Designing a nanobody against centromere protein S

The target is centromere protein S from Clupeocephala.

Target sequence: MLSTTSCLANVNCREKMATAMDEEERKLQRLKAAVHYTVGRLCQNIGEDHQKEFSRQVIAAIAETTFRQCDIFAKDLEAFARHAKRNTVSVEDVKLTARRSTALSNFIQRKSEEIGNANQEQRDARKKIAGKRKNKEMV

Starting nanobody: QVQLAESGGGLVQPGGSLRLSCSASGGDFDFIVMGWYRQAPGKQRELVASINNYGEDETNYADSVKGRFTISRDNVEKRVYLEMNNLKPEDTAVYYCNADEGGREYWGQGTQVTVSS

Co-folded model of the target and the binder:
């Protein structure tokens, strides 16, 4: 990460800062587009199931609300990790975001268990492969 | 897969006007954010204008073109337009149509706009 003071004194560094800000704006626009697309597809599927159509204005309102909630969750997760003096978000931080909703808390808990089981199965499979290679080399 | 085709570029005198057009095919145009970018020789490609389809067709413009350029879209014909008025020599560039469908970007081949005396 470039020092702000040193960067302001250098023309090439100022261009790199401006380019990084442009890339961040593009990243934001792409994230908004992805959320809007996903919400739109979900609304279409739900509408077909219920023989209803969601207006573009309703889809846009749901997508904006969804994007804002994702931003809030991301900021909370960073704050939780920082409070714990960590540089990385943990599963425990994710569980804290759901502390006020029983339904969301139950969903998060189930997903945490699914991910943990999958990771353990992957590690177990890798140990078996490594053991086979070790045995083959000993022969 | 979204395919884009630009048209309307050319040579124009300072203070003149041009209208760029971009047709989109493939993909779901209702969920595509459309935009125009430009690249002058030796410079990085920069956003000129974008327009989404989020109910009110929200637009965004680069500061250098605000008040002179207008982006619009036709959802029936699946086209996006860039009206460029009061053109200046610094607007000389290759103009590229851009589409963003669900975070996937697609680009046209570009159309040359030259503003010179």
């Amino acid at each position: 990460m470039l020092s702000t003071t040193s960067c302001l004194a250098n023309v090439n560094c100022r261009e790199k800062m401006a380019t990084a800000m442009d890339e961040e704006e593009r990243k934001l626009q792409r994230l908004k587009a992805a959320v809007h697309y996903t919400v739109g597809r979900l609304c279409q599927n739900i509408g077909e199931d219920h023989q209803k159509e969601f207006s573009r204005q309703v889809i846009a309102a749901i997508a904006e609300t969804t994007f804002r909630q994702c931003d809030i969750f991301a900021k909370d997760l960073e704050a939780f990790a920082r409070h714990a003096k960590r540089n990385t978000v943990s599963v425990e931080d994710v569980k804290l975001t759901a502390r006020r909703s029983t339904a969301l808390s139950n969903f998060i808990q189930r997903k945490s268990e699914e991910i943990g089981n999958a990771n353990q199965e992957q590690r177990d499979a890798r140990k078996k492969i490594a053991g086979k290679r070790k045995n083959k080399e000993m022969v | 897969q979204v395919q884009l085709a630009e048209s309307g570029g050319g040579l124009v005198q300072p203070g003149g006007s041009l209208r760029l057009s971009c047709s989109a095919s493939g993909g779901d145009f209702d969920f595509i954010v459309m935009g125009w970018y430009r690249q002058a020789p030796g410079k990085q490609r920069e956003l000129v204008a974008s327009i989404n389809n989020y109910g009110e067709d929200e637009t965004n413009y680069a500061d250098s073109v605000k008040g002179r350029f207008t982006i619009s879209r036709d959802n029936v014909e699946k086209r996006v337009y860039l009206e460029m008025n009061n053109l200046k020599p610094e607007d000389t560039a290759v103009y590229y149509c851009n589409a963003d469908e669900g975070g996937r970007e697609y680009w046209g081949q570009g159309t040359q706009v030259t503003v010179s005396s």

Every structure and every effect on binding described here is computed, not measured.

1. D100E/G103F is expected to weaken binding relative to the starting nanobody. In the binder's CDR3, Asp100 grazes target Gln29, Arg30 and Ala33, and the Gly103 backbone hydrogen-bonds to that arginine. Both substitutions add bulk, but the mutant cannot be placed reliably on the target, so crowding is only a guess. Neither is kept.

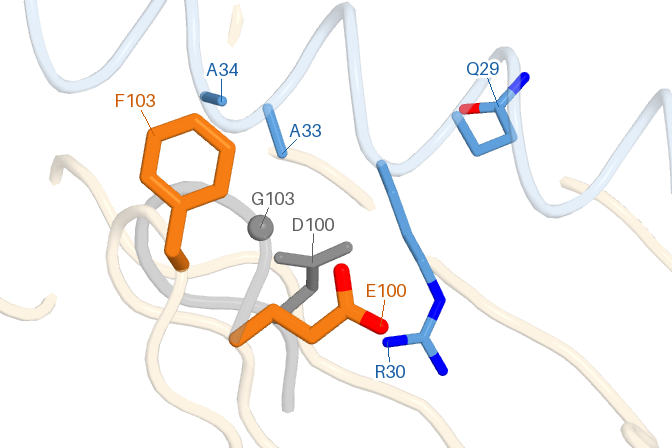
D100E/G103F beside target Gln29, Arg30, Ala33 and Ala34, with old side chains gray, new ones orange and target residues blue. In every panel, a dashed line is a polar contact in that particular model; the description keeps to bonds found in a majority of the models.

2. If G55D/D100N is introduced, the prediction is weaker binding. Binder Gly55, in CDR2, hydrogen-bonds through its backbone to target Gln57, and aspartate may restrict that backbone. Asparagine at 100 removes a negative charge near target Arg30. No dependable pose emerges to test either idea, and the starting design stays.

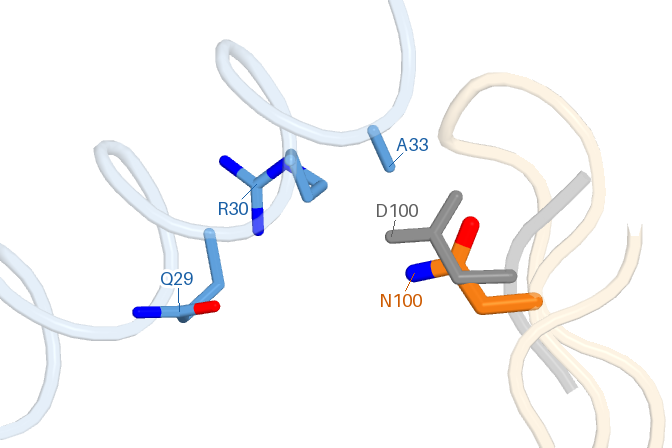
D100N near target Gln29, Arg30 and Ala33.

3. One would expect the F31L/G103R mutant to bind more tightly than the starting design. In CDR1, Phe31 lies against target His36, Tyr37, Gly40 and Gln44, whereas the smaller leucine settles against Tyr37, Gly40 and Arg41. Binder Arg103 only brushes target Ala34, giving up the backbone bond to Arg30. That target arginine instead gains a salt bridge from binder Asp100 and a backbone hydrogen bond from Gly102, while binder Tyr54 bonds to the backbone of target Ala33. These indirect gains may explain the improvement. Both substitutions are carried forward.

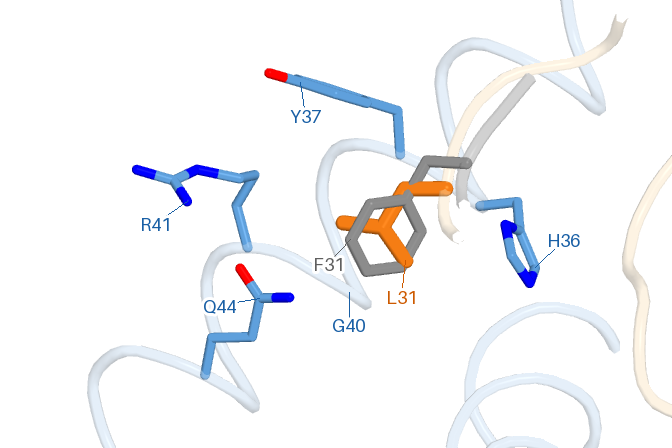
F31L among target His36, Tyr37, Gly40, Arg41 and Gln44.

4. Carrying L31M/N53G, the modelled complex appears far less stable than the best design so far. Methionine replaces the binder's newly packed leucine with a more flexible chain, and glycine removes the CDR2 side chain that hydrogen-bonds to target Arg56. Either could matter, but the mutant's placement is uncertain. The pair is dropped.

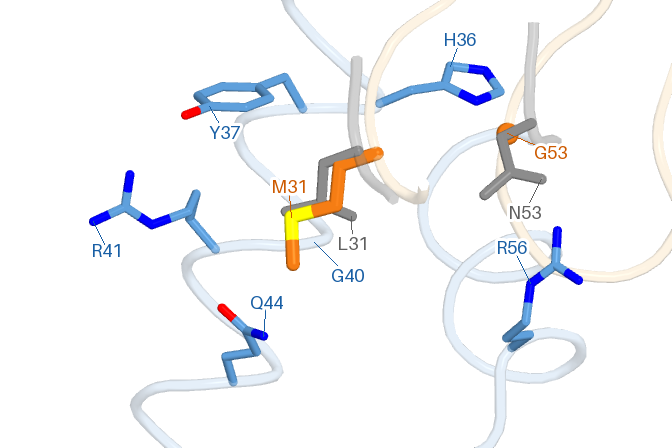
L31M/N53G with target Tyr37, Gly40, Arg41 and Arg56.

5. D28S/E58K is expected to weaken binding. In CDR1, Asp28 forms a salt bridge with target Arg41, which neutral serine only skims. Position 58 in CDR2 makes no lasting contact either way. The binder shifts: its Ile32 and Glu101 gain contacts with target Tyr37, but its Asn53 and Tyr54 lose their hydrogen bonds. The losses seem to outweigh the gains, and neither substitution stays.

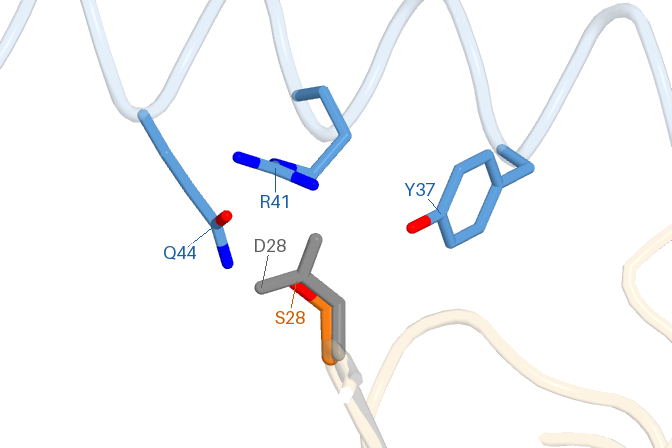
D28S near target Tyr37, Arg41 and Gln44, with the old binder laid onto the new pose.

6. With G55K/E101M, the predicted verdict is a large impairment. Binder Gly55 sits lightly against target Arg56, Gln57 and Ala60, while Glu101 in CDR3 rests on target Tyr37. Both substitutions make the binder more positive, but without a trustworthy pose the contacts cannot explain the loss. Both are discarded.

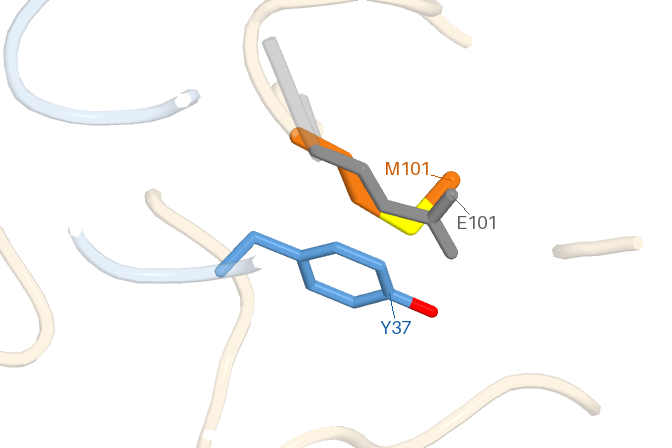
E101M beside target Tyr37.

7. One would expect the Y54D/G55S mutant to bind far more weakly than the best design so far. In CDR2, Tyr54 lies against target His36 and reaches the Ala33 backbone. Aspartate is probably too short to do the same, and serine may stiffen the neighbouring backbone. The new contacts are unresolved, and the mutant is set aside.

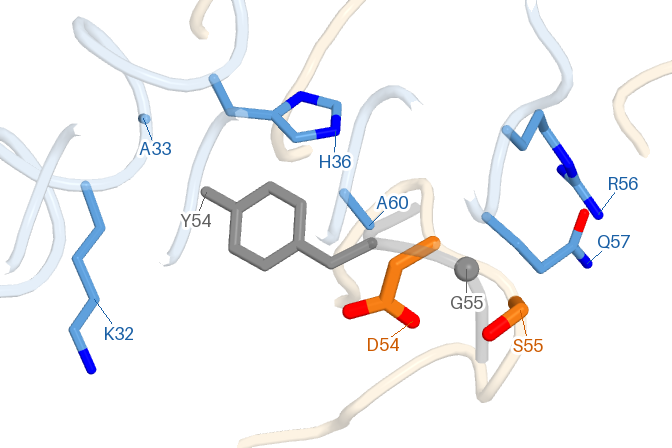
Y54D/G55S laid onto the earlier design's pose, near target Ala33, His36, Arg56 and Gln57.

8. Carrying E101V/E105L, the complex is predicted to be much less stable. Binder Glu101 leans on target Tyr37, and Glu105, also in CDR3, forms a salt bridge with target Arg30. The mutant has no clear placement, but two hydrophobic side chains plausibly suit this arginine-rich surface less well than two acids. The glutamates stay.

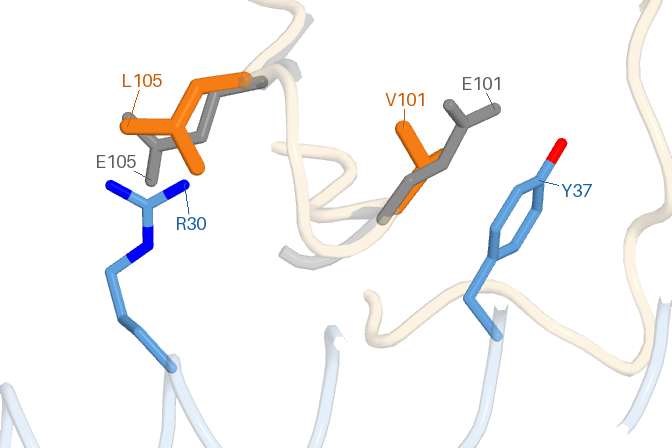
E101V/E105L laid onto the earlier design's pose, with target Arg30 and Tyr37.

9. N53E/E101W is expected to weaken binding greatly. On paper, glutamate could turn binder Asn53's hydrogen bond with target Arg56 into a salt bridge, and tryptophan could stack on target Tyr37. No reliable pose supports either pairing, perhaps because the larger side chains do not fit. Neither is adopted.

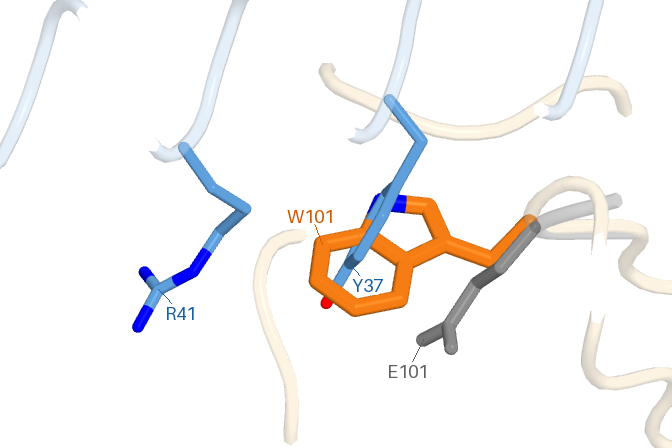
E101W laid onto the earlier design's pose, near target Tyr37 and Arg41.

10. If Y54N/E105H is introduced, predicted binding falls sharply. The binder gives up both the ring that meets target His36 and an acid that pairs with target Arg30. Either loss could be responsible, and the mutant's own contacts are uncertain. The best design so far is unchanged.

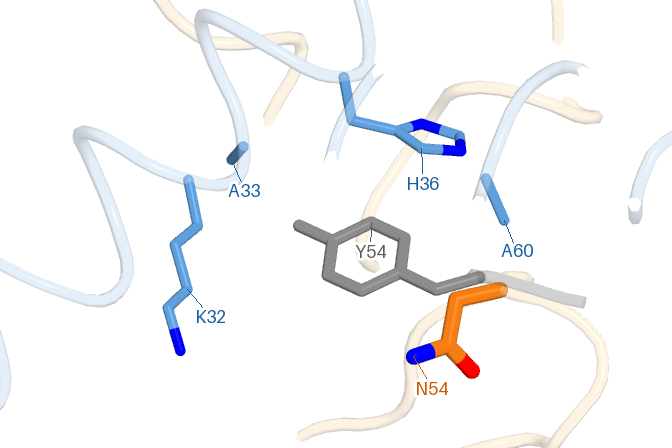
Y54N laid onto the earlier design's pose, among target Lys32, Ala33, His36 and Ala60.

11. One would expect the Y54W/R104K mutant to bind more tightly than the best design so far. Binder Trp54 lacks tyrosine's bond to the target backbone, but it spreads across target Lys32, Ala33 and His36 and hydrogen-bonds to the histidine. Binder Ile32 also comes to rest on target Tyr37. Position 104 in CDR3 only grazes target Arg30 before and after, so the broader ring is a plausible explanation, though it is not tested alone. Both substitutions are kept.

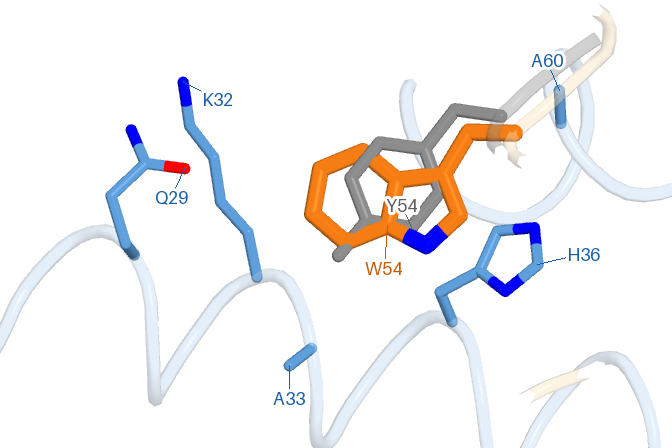
Y54W among target Gln29, Lys32, Ala33, His36 and Ala60.

12. Carrying L31M/G55P, the modelled complex appears far less stable. The backbone of binder Gly55 now hydrogen-bonds to target Arg56 and Gln57, an arrangement that rigid proline, with no amide hydrogen, may disrupt. Methionine could also disturb leucine's fit against target Tyr37, Gly40 and Arg41. No convincing pose results, and the pair is dropped.

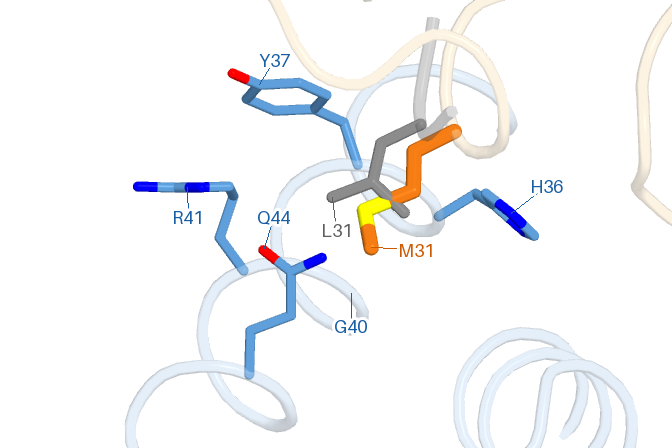
L31M beside target His36, Tyr37, Gly40, Arg41 and Gln44.

13. W54Y/G102L is expected to weaken binding severely. Tyrosine shrinks the binder's ring at 54, though earlier designs dock with it. That casts suspicion on leucine, which may disturb the backbone bond from Gly102 in CDR3 to target Arg30. The mutant's position is too uncertain to confirm this, and neither substitution is retained.

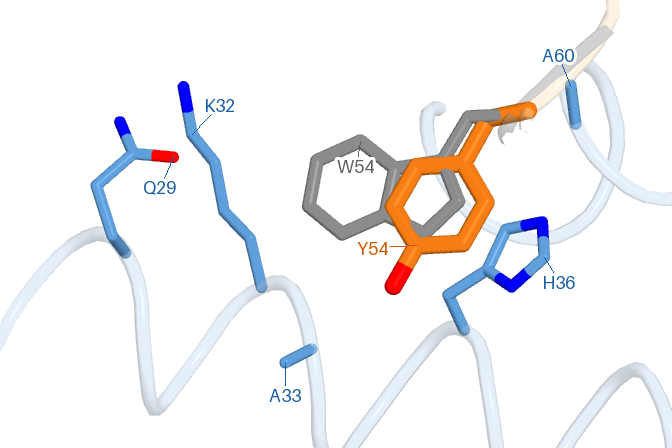
W54Y laid onto the earlier design's pose, near target Lys32, Ala33 and His36.

14. If G55R/D57E is introduced, the predicted verdict is improvement. Binder Arg55 trades glycine's backbone bonds for a salt bridge with target Glu64, and the backbone of binder Trp54 picks up target Arg56. Nearby in CDR2, Asp57 brushes Arg56, while Glu57 has no steady partner. The new contacts seem to outweigh the loss of binder Glu105's salt bridge with target Arg30. Both substitutions go forward.

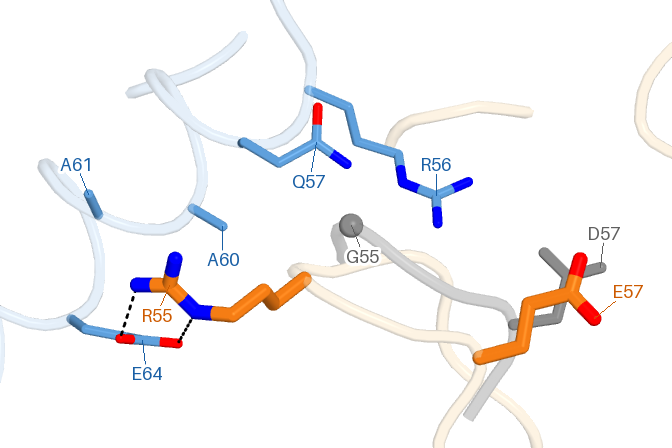
G55R/D57E with target Arg56, Gln57, Ala60, Ala61 and Glu64.

15. One would expect the N53F/R103W mutant to bind much more weakly than the best design so far. Binder Phe53 lies against target His36 and holds Arg56 through its backbone. Binder Trp103 replaces arginine's glancing contacts with packing against target Ala34 and a hydrogen bond to Thr38. Target Arg56 gains a salt bridge from binder Glu57 but loses its bond to Trp54. These mostly attractive contacts do not explain the large drop. The mutant is discarded.

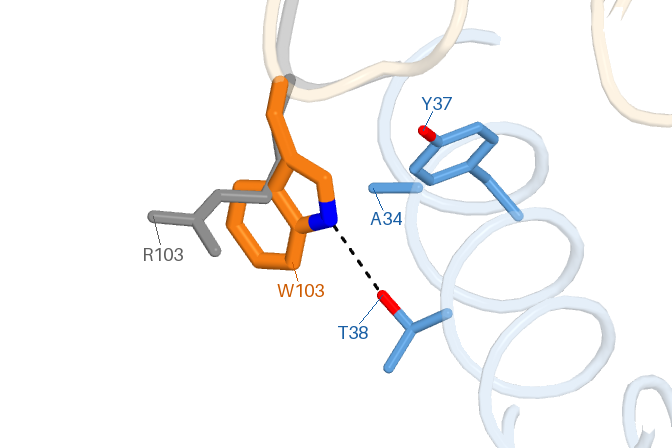
R103W near target Ala34, Tyr37 and Thr38.

16. With D100T/G102N, the computed complex looks far less stable. Both binder positions hold target Arg30, Asp100 by a salt bridge and Gly102 through its backbone. Threonine removes the charge and asparagine may reshape the loop, so that grip probably suffers, although the mutant cannot be positioned reliably. Neither substitution is kept.

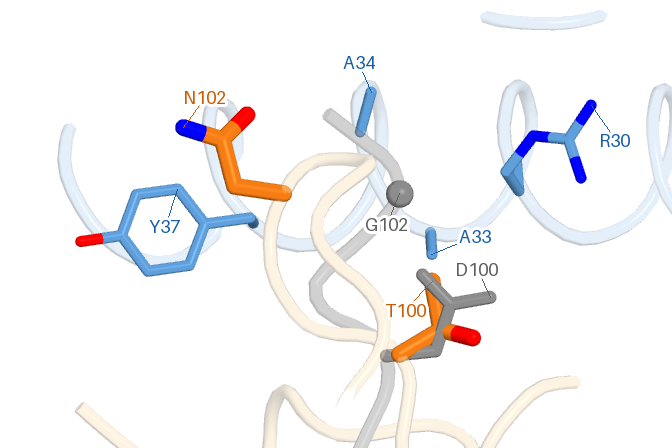
D100T/G102N beside target Arg30, Ala33, Ala34 and Tyr37.

17. R55Y/R103G is expected to weaken binding greatly. Binder Tyr55 rests on target Gln57 but cannot replace the salt bridge to Glu64. Binder Gly103 regains its backbone bond to target Arg30, yet Asp100 loses its salt bridge there. Binder Ile32 also leaves target Tyr37, and the binder's own framework Tyr37 loses a hydrogen bond to target Arg26. This widespread loosening probably explains the result, and the pair is rejected.

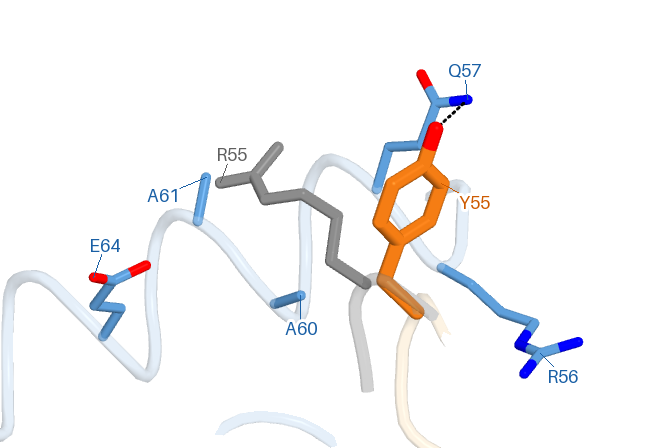
R55Y among target Arg56, Gln57, Ala60, Ala61 and Glu64.

The best design overall is mutant 14, which carries F31L/Y54W/G55R/D57E/G103R/R104K. It is predicted to bind far better than the starting nanobody, with moderate confidence in its modelled interface.

Final nanobody: QVQLAESGGGLVQPGGSLRLSCSASGGDFDLIVMGWYRQAPGKQRELVASINNWREEETNYADSVKGRFTISRDNVEKRVYLEMNNLKPEDTAVYYCNADEGRKEYWGQGTQVTVSS

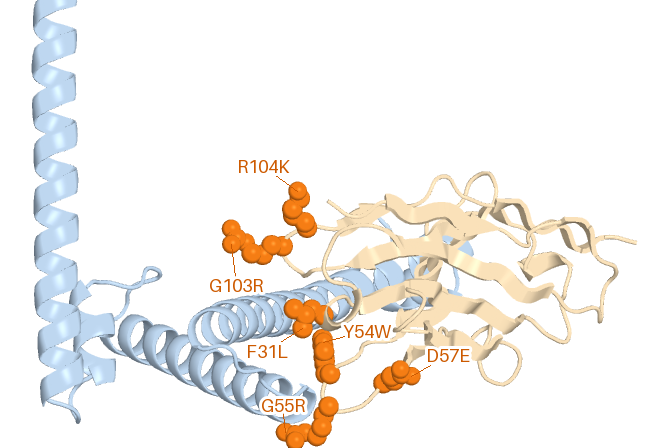
The whole final complex, with the target pale blue, the binder pale orange and side chains that differ from the start as orange spheres.

The predictions favor a binder that meets this target's helices with acids opposite three of its arginines: binder Asp28 with target Arg41, Asp100 with Arg30, and Glu105 with Arg26. Target Glu64 calls for the opposite charge, supplied by binder Arg55. For packing, they favor aliphatic Leu31 and Ile32, together with Glu101, around target Tyr37, and a broad aromatic ring at binder position 54 against target Lys32, Ala33 and His36. Hydrogen bonds complete the interface, from the binder's small polar Asn53 to target Arg56, its Gly102 backbone to Arg30, and its framework Tyr37 to Arg26.

The predictions disfavor removing those acids, placing small polar residues at binder position 54, replacing Asn53 or giving Gly102 a side chain. Mutants with methionine at 31 or an aromatic residue at 103 also fare worse, even where tryptophan adds contacts. Because every mutant pairs two substitutions, each preference for a single position remains an inference.